How does a helical binder grip a surface built largely from loops and strands, where acidic and amide side chains lie among scattered hydrophobic ones? Polar groups give up water when they are buried, so each contact must repay that cost through pairing or close fit. Here the target is a lipocalin-like domain-containing protein, and the binder is a 94-residue, three-helix minibinder.

Target sequence: MKKSIIFCALLVLFCSCSNDNIKAVTTDYQGKWELYQMSGNIPNGETTGAAMEWQEYYFFNTDGSFTKSRTRNGTKTEISGTYIITKIQEESFLELTYKTNSELIGSCYGNNKEELTILPNSVLSSSWKNCDGPGLEYKKTN

Starting binder: DRHQKQFFKEVEKYIKEVEKNIKNADPEQRQQWIQRLERYQRMLEGLLAVLRDKFQKAKKSGDKKTAKRVKRRIKIAAKLLYRVKKLIKKLKAQ

In silico complex, binder last:
């Protein structure tokens, strides 16, 4: 119903007549997604804006690449990788795969991967909180 | 940890839903259940690795209060992991 028809038309131009690449379609999430809220173990201890322990964003590209940038204590670091969109029942996720190991990777998996749950109202939520990491919520800003 | 408590409740609720309906599911439903249970398995395995490290550090530093809390979370996560793996095995055998 949404933009999948346009993607299928582009595949026809390359002599591909199937929707086999639909899970690689990433145009719906293209752009900048900024960390807007951190949460932890303390009830009502959510932080926002400058009160957060670090500043961070993802930039997702239409070709399935991304960058992640974190500014902490005045130091900006950036790493990159690729992402796909997966669906498990009613839930959809961005599955991120990084090129190298990094302290910026917030994941339970220990395999250079991250997972962001796609929520309503243009929100991405990190799954790292499920394995003793912080709650991290991102909102699209461009 | 409220996030871990919410996650444990989510996993347990899902296990019970699958167990309740397992005999009436078609192959597509079974595959969907397996996919989500396998995600839970990976998350629980990652959580256990983190918690076991924290438990050892708390023991080494003499922080008995933290060690007790972390040990309780390890027990819950390990029990859920066992149930998840058992259920996946049962679903794949169908």
């Amino acid at each position: 119903m949404k933009k999948s028809i346009i993607f299928c038309a582009l595949l026809v131009l390359f002599c591909s007549c199937s929707n086999d690449n639909i899970k690689a379609v990433t145009t719906d999430y293209q752009g900048k997604w900024e960390l807007y809220q951190m949460s932890g173990n303390i009830p009502n201890g959510e932080t926002t804006g400058a009160a957060m322990e670090w500043q961070e964003y993802y930039f997702f590209n239409t070709d399935g690449s991304f960058t992640k940038s974190r500014t902490r204590n005045g130091t900006k670091t950036e790493i990159s990788g690729t992402y796909i969109i997966t669906k498990i029942q009613e839930e959809s996720f961005l599955e991120l795969t990084y090129k190298t190991n990094s302290e910026l990777i917030g994941s339970c998996y220990g395999n250079n991967k991250e997972e962001l749950t796609i929520l309503p109202n243009s929100v991405l939520s990190s799954s790292w909180k499920n394995c003793d990491g912080p709650g991290l919520e991102y909102k699209k800003t461009n | 940890d409220r996030h871990q408590k919410q996650f444990f409740k989510e996993v347990e609720k899902y296990i019970k839903e699958v167990e309740k309906n397992i005999k009436n599911a078609d192959p597509e439903q079974r595959q969907q259940w397996i996919q989500r249970l396998e995600r839970y398995q990976r998350m629980l395995e990652g959580l256990l690795a983190v918690l076991r490290d924290k438990f050892q550090k708390a023991k080494k530093s003499g922080d008995k209060k933290t060690a007790k809390r972390v040990k309780r979370r390890i027990k819950i996560a390990a029990k859920l992991l066992y149930r998840v793996k058992k259920l996946i095995k049962k679903l794949k055998a169908q």

All structures and binding outcomes are model predictions, and experiments might show something different. Each trial mutates the parent, meaning the best binder so far.

Trial 1. Binder F7, in helix 1, rests against target N130. Does F7→N push predicted affinity up or down?

Result: Down, by a lot. N7 hydrogen-bonds to target N130, but binder H3 loses its hydrogen bond to target S39. A small amide probably cannot replace the broad surface of the ring, even with a polar partner available.

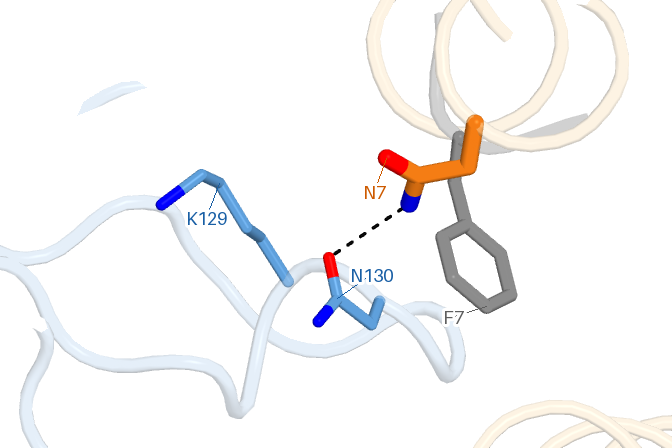
F7→N beside target K129 and N130, with the old side chain gray, the new one orange and target residues blue. Each close-up shows one of several predicted models, with close polar atoms joined by dashes; the description keeps to bonds found in a majority of the models.

Trial 2. In helix 1, binder R2 bonds to the target's G40 backbone and E46, and Y14 hydrogen-bonds to target Q89. In helix 2, R39 lies against target I88 and F93 and forms a salt bridge with E115. Does R2→F + Y14→N + R39→D give stronger predicted binding than the parent?

Result: No, it is far weaker, and the binder cannot be placed reliably. Aspartate would plausibly repel target E115, but any of the mutations could be responsible.

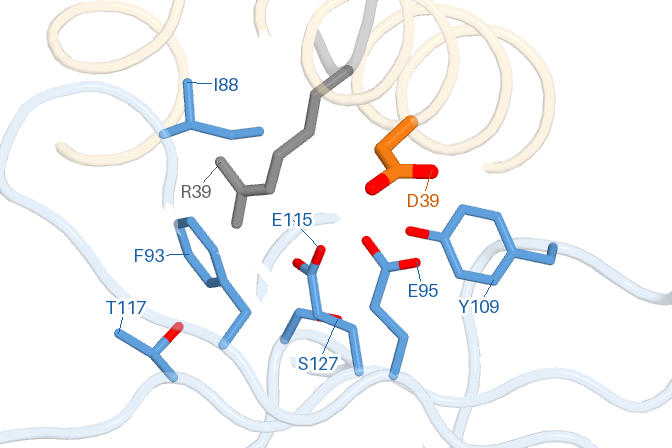
R39→D with target I88, F93 and E115 among the surrounding residues.

Trial 3. Along helix 2, binder Q29 grazes target Q89, R36 touches I88 and hydrogen-bonds to Q89, and M43 meets N130. Does Q29→L + R36→A + M43→A compromise predicted recognition of the target?

Result: Yes, recognition suffers. L29 stays peripheral, both alanines hardly reach the target, and binder R39 loses contact with target I88. Shortening two interface side chains likely leaves gaps, though their effects cannot be separated here.

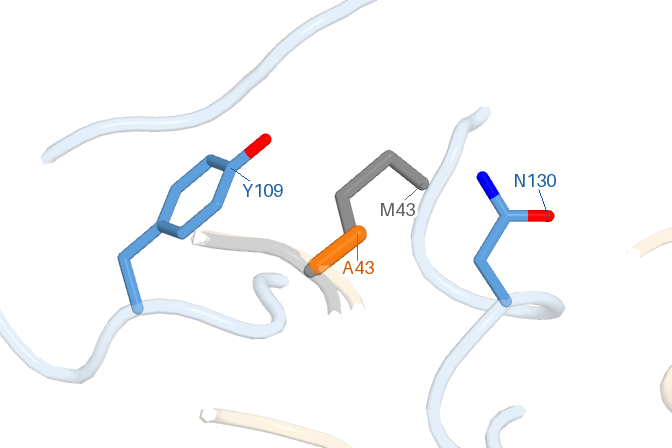
M43→A near target Y109 and N130, with the old binder laid onto the new pose.

Trial 4. Besides the marginal Q29, binder helix 2 carries L47, which touches target C131, and K54, which pairs with target D132. Which way does Q29→M + L47→V + K54→R move predicted affinity?

Result: Neither way, it seems. M29 makes no lasting contact, V47 still meets target C131, and R54 keeps the salt bridge. Preserving hydrophobicity at 47 and charge at 54 probably preserves their roles. The starting design remains the parent.

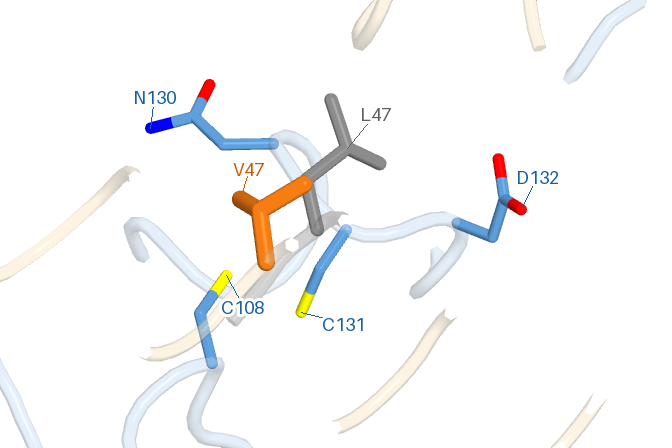
L47→V among target C108, N130, C131 and D132.

Trial 5. Binder Q32, in helix 2, leans on target Q89, while L47 and K54 engage target C131 and D132. Is Q32→Y + L47→I + K54→G predicted to bind more strongly?

Result: No, binding weakens sharply. Y32 still touches target Q89 and I47 reaches N130 and C131, but G54 loses hold of the target. Hydrogen bonds from binder Q4, Y14 and R36 also vanish. Glycine removes a side chain and may loosen the helix, although it is not tested alone.

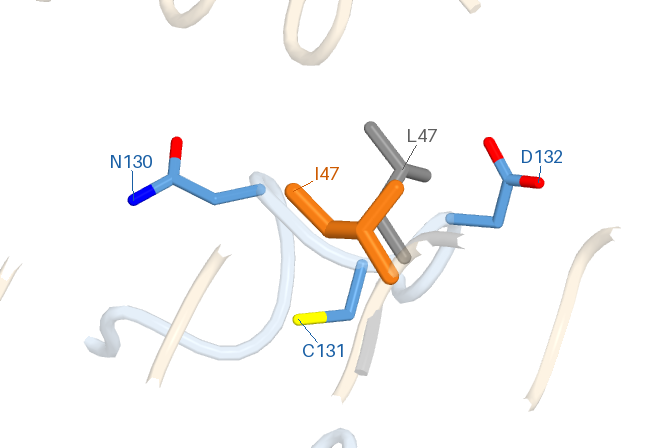
L47→I beside target N130, C131 and D132.

Trial 6. Binder Q32 and R36 both engage target Q89, R36 also touches I88, and L47 covers C131. Does Q32→L + R36→T + L47→R impair recognition in the model?

Result: Yes, severely, and no dependable binding arrangement emerges. Putting a long, charged side chain at a hydrophobic contact may be costly, as may disturbing the partners of target Q89.

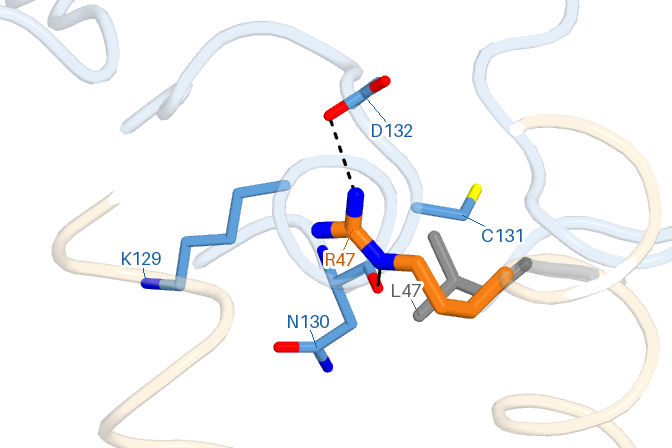
L47→R near target K129, N130, C131 and D132.

Trial 7. Binder F7 still presents its ring to target N130. Does F7→K raise or lower predicted affinity?

Result: It lowers it greatly. K7 keeps contact with target N130, but binder R2 loses its salt bridge to target E46. With both an amide and a flexible cation faring badly, position 7 appears to need the bulk or nonpolar face of phenylalanine.

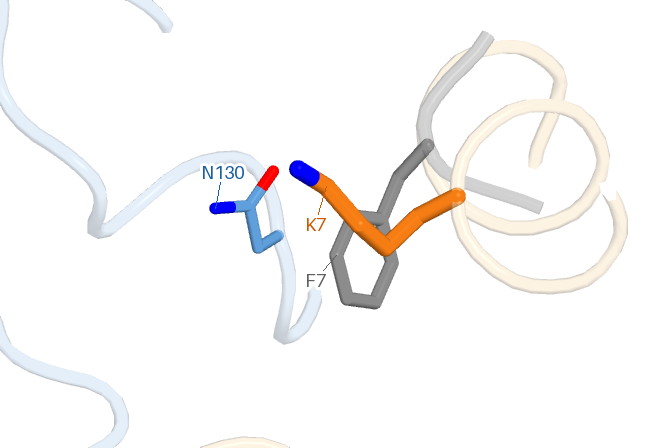
F7→K next to target N130.

Trial 8. Binder Q4, in helix 1, hydrogen-bonds to target D132. In helix 2, R36 engages target I88 and Q89, and V50 skims C131 and D132. Does Q4→E + R36→F + V50→L strengthen predicted binding?

Result: No, it roughly matches the parent. F36 lies against target I88, E91 and F93, and L50 reaches C131, but E4 puts a negative charge near D132. Added hydrophobic contact may offset repulsion, or each change may matter little.

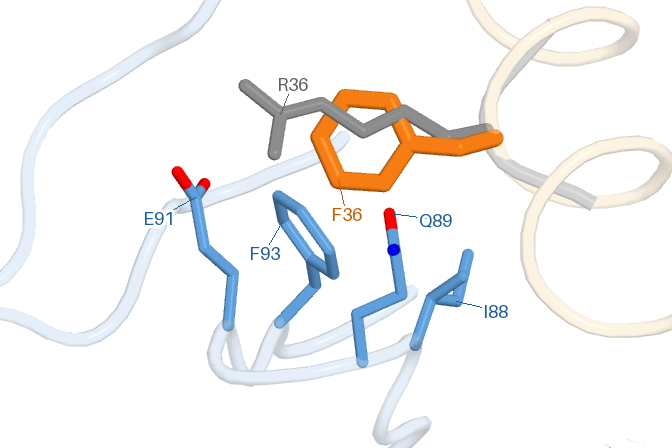
R36→F among target I88, Q89, E91 and F93, with the old binder laid onto the new pose.

Trial 9. The parent retains the hydrogen bond from binder Q4 to target D132. Does Q4→S compromise predicted recognition?

Result: No, recognition improves, and this design becomes the parent. S4 only brushes target K129, N130 and D132. Elsewhere, binder R2 gains a backbone hydrogen bond with target N41, and R36 a salt bridge with target E90. The smaller residue may let the binder settle more favorably, repaying the lost bond.

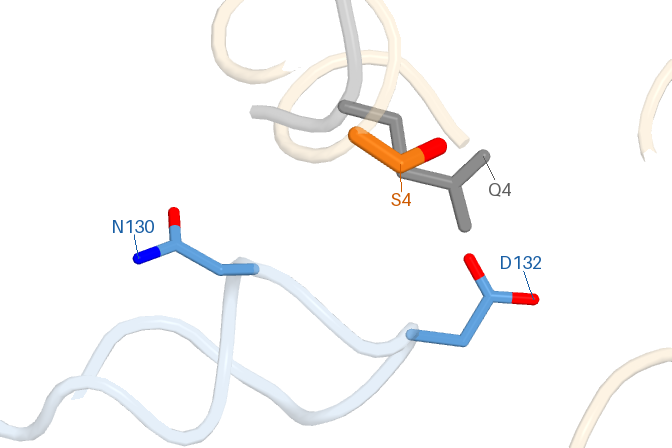
Q4→S beside target N130 and D132.

Trial 10. Binder Q35, in helix 2, only just reaches target I88. Does Q35→L send predicted affinity up or down?

Result: Neither, apparently, so the parent stands. L35 makes a natural hydrophobic contact with target I88, and the binder's contacts around target Q89 and E91 rearrange. These contacts do not explain the lack of a gain.

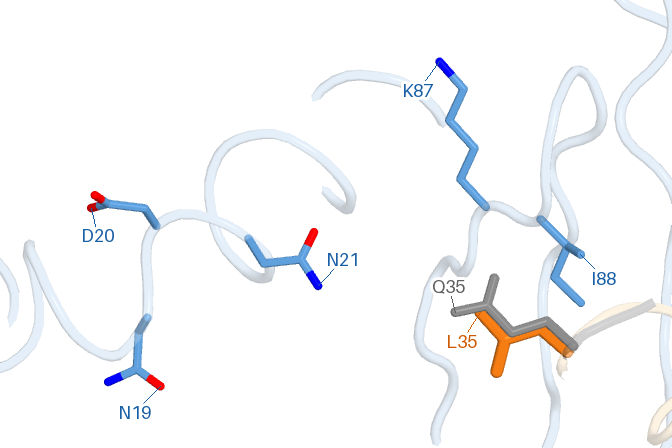
Q35→L with target K87 and I88 among the nearby residues.

Trial 11. Binder Q29 and Q35 lightly touch target Q89 and I88, respectively, while M43 sits against target N130. Does Q29→E + Q35→L + M43→L bring stronger predicted binding?

Result: Yes, and all three mutations join S4 in the new parent. E29 has no persistent target partner, L35 meets target I88, and L43 contacts C108 and Y109 as well as N130. Binder Q32 also bonds to the target's Q89 backbone. Since Q35→L alone changes little, a better fit by branched L43 is an attractive explanation, but E29 or the combination could contribute.

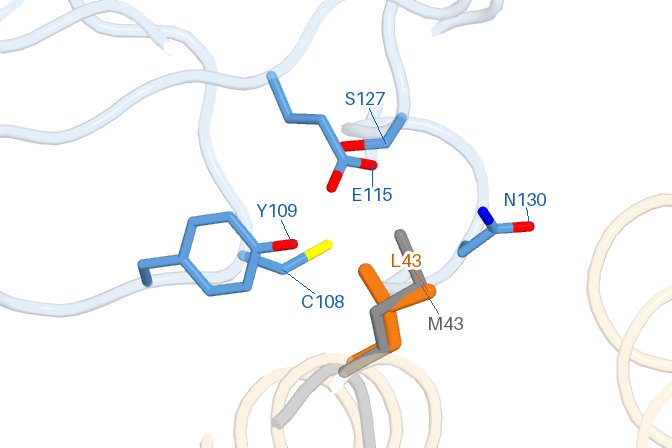
M43→L with target C108, Y109 and N130 among its neighbors.

Trial 12. Binder R2 now makes a backbone hydrogen bond with target N41. Does R2→H harm predicted recognition?

Result: No, recognition is essentially unaffected. H2 lies against target N41 and P43 instead, suggesting that this end of helix 1 accepts different kinds of contact.

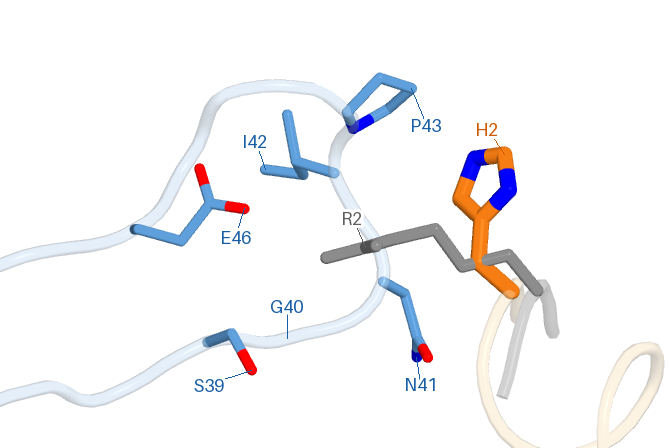
R2→H beside the target stretch from S39 to P43, and E46.

Trial 13. Binder R2 bonds to target N41, R36 engages target I88, Q89 and E90, and R83 in helix 3 has no regular target contact. Is predicted affinity higher or lower with R2→H + R36→A + R83→E?

Result: About the same. H2 and A36 touch the target only faintly, and E83 remains uninvolved. Despite its contacts, R36 seems dispensable in this parent. That casts suspicion on M43→A in trial 3, although the backgrounds differ.

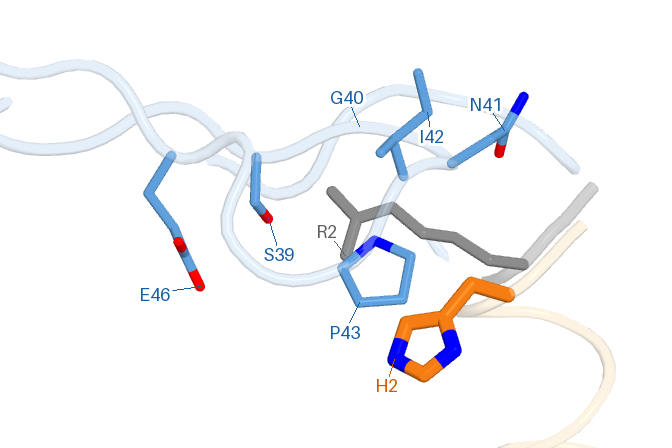
R2→H near target N41 and P43 and their neighbors.

Trial 14. Binder R2 bonds to target N41, R39 touches target F93 and pairs with E115, and R42 in helix 2 rests on target Y109. Does R2→Q + R39→L + R42→W tighten predicted binding?

Result: No, binding is much weaker. Q2 touches target P43, L39 meets I88 and F93, and W42 meets Y109 and E115. However, the E115 salt bridge is gone, binder R36 loses target E90, and L43 loses target C108 and Y109. Plausibly, the acidic E115 needs its cation, or the tryptophan crowds out L43.

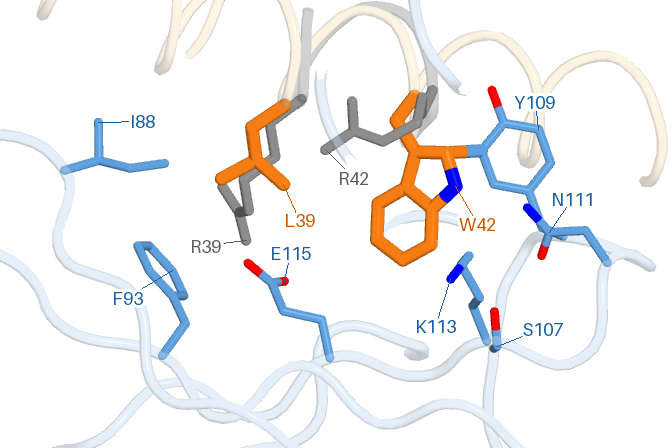
R39→L and R42→W with target I88, F93, Y109 and E115 among the surrounding residues.

Trial 15. Binder K23, in a loop, and R52, in helix 2, make no sustained target contact, while K54 pairs with target D132. Does K23→N + R52→Y + K54→H compromise predicted recognition?

Result: No, it holds steady. N23 and Y52 stay out of the interface, and H54 touches target D132 without a salt bridge. That charge pair therefore seems optional here, so its loss may not be what hurts in trial 5.

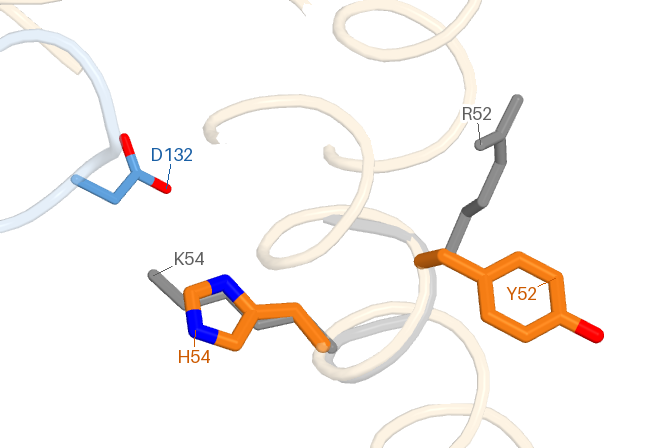
K54→H and R52→Y, shown with target D132.

Trial 16. Binder L35 touches target I88, R42 touches Y109, and L47 touches C131 and D132. In which direction does L35→W + R42→V + L47→I shift predicted affinity?

Result: Down. Each new residue still reaches the target, but binder L43 loses target Y109 and N130, and H3 loses target G40. Altered shapes on either side of L43 may unseat it, though no single mutation can be blamed.

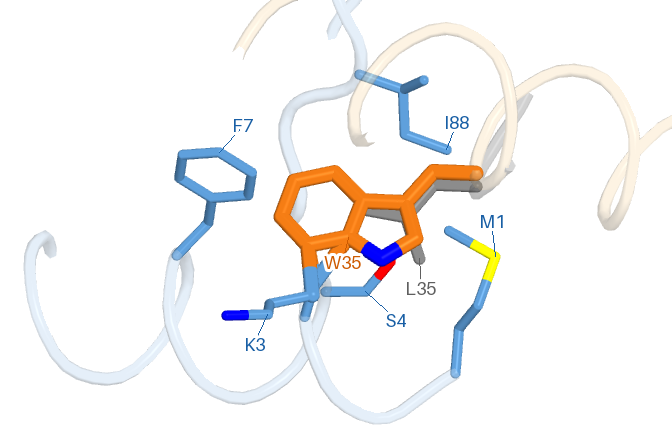
L35→W with target M1, K3, S4, F7 and I88.

The best design is the one from trial 11, carrying Q4→S + Q29→E + Q35→L + M43→L. It is predicted to bind far better than the start, with a confidently modelled interface.

Final binder: DRHSKQFFKEVEKYIKEVEKNIKNADPEERQQWILRLERYQRLLEGLLAVLRDKFQKAKKSGDKKTAKRVKRRIKIAAKLLYRVKKLIKKLKAQ

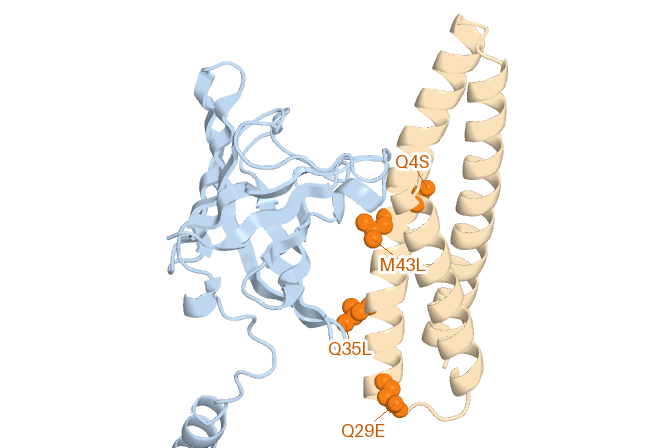
The final complex, with the target pale blue, the binder pale orange and side chains that differ from the start as orange spheres.

What does this target want? The predictions favor nonpolar cover over its C108, Y109, N130 and C131 patch, supplied by binder F7, L43 and L47. The evidence is clearest for phenylalanine at 7, while leucine at 43 is supported only in combination and valine appears tolerable at 47. Nearby, they favor a small serine at binder position 4.

The favored design also pairs binder R39 with target E115, lays R42 against target Y109 and L35 against I88, and offers hydrogen bonds from Y14 and Q32 to target Q89. These contacts are sensible to keep, although their separate values are unresolved. Binder positions 2, 36 and 54 allow more variety.

The predictions argue against asparagine or lysine at 7. More tentatively, since these come with other mutations, they discourage removing the cation at 39, replacing R42 with tryptophan or valine, and placing alanine at 43, arginine or isoleucine at 47, or glycine at 54. An added hydrogen bond or hydrophobic contact appears to help only if the rest of the interface stays seated.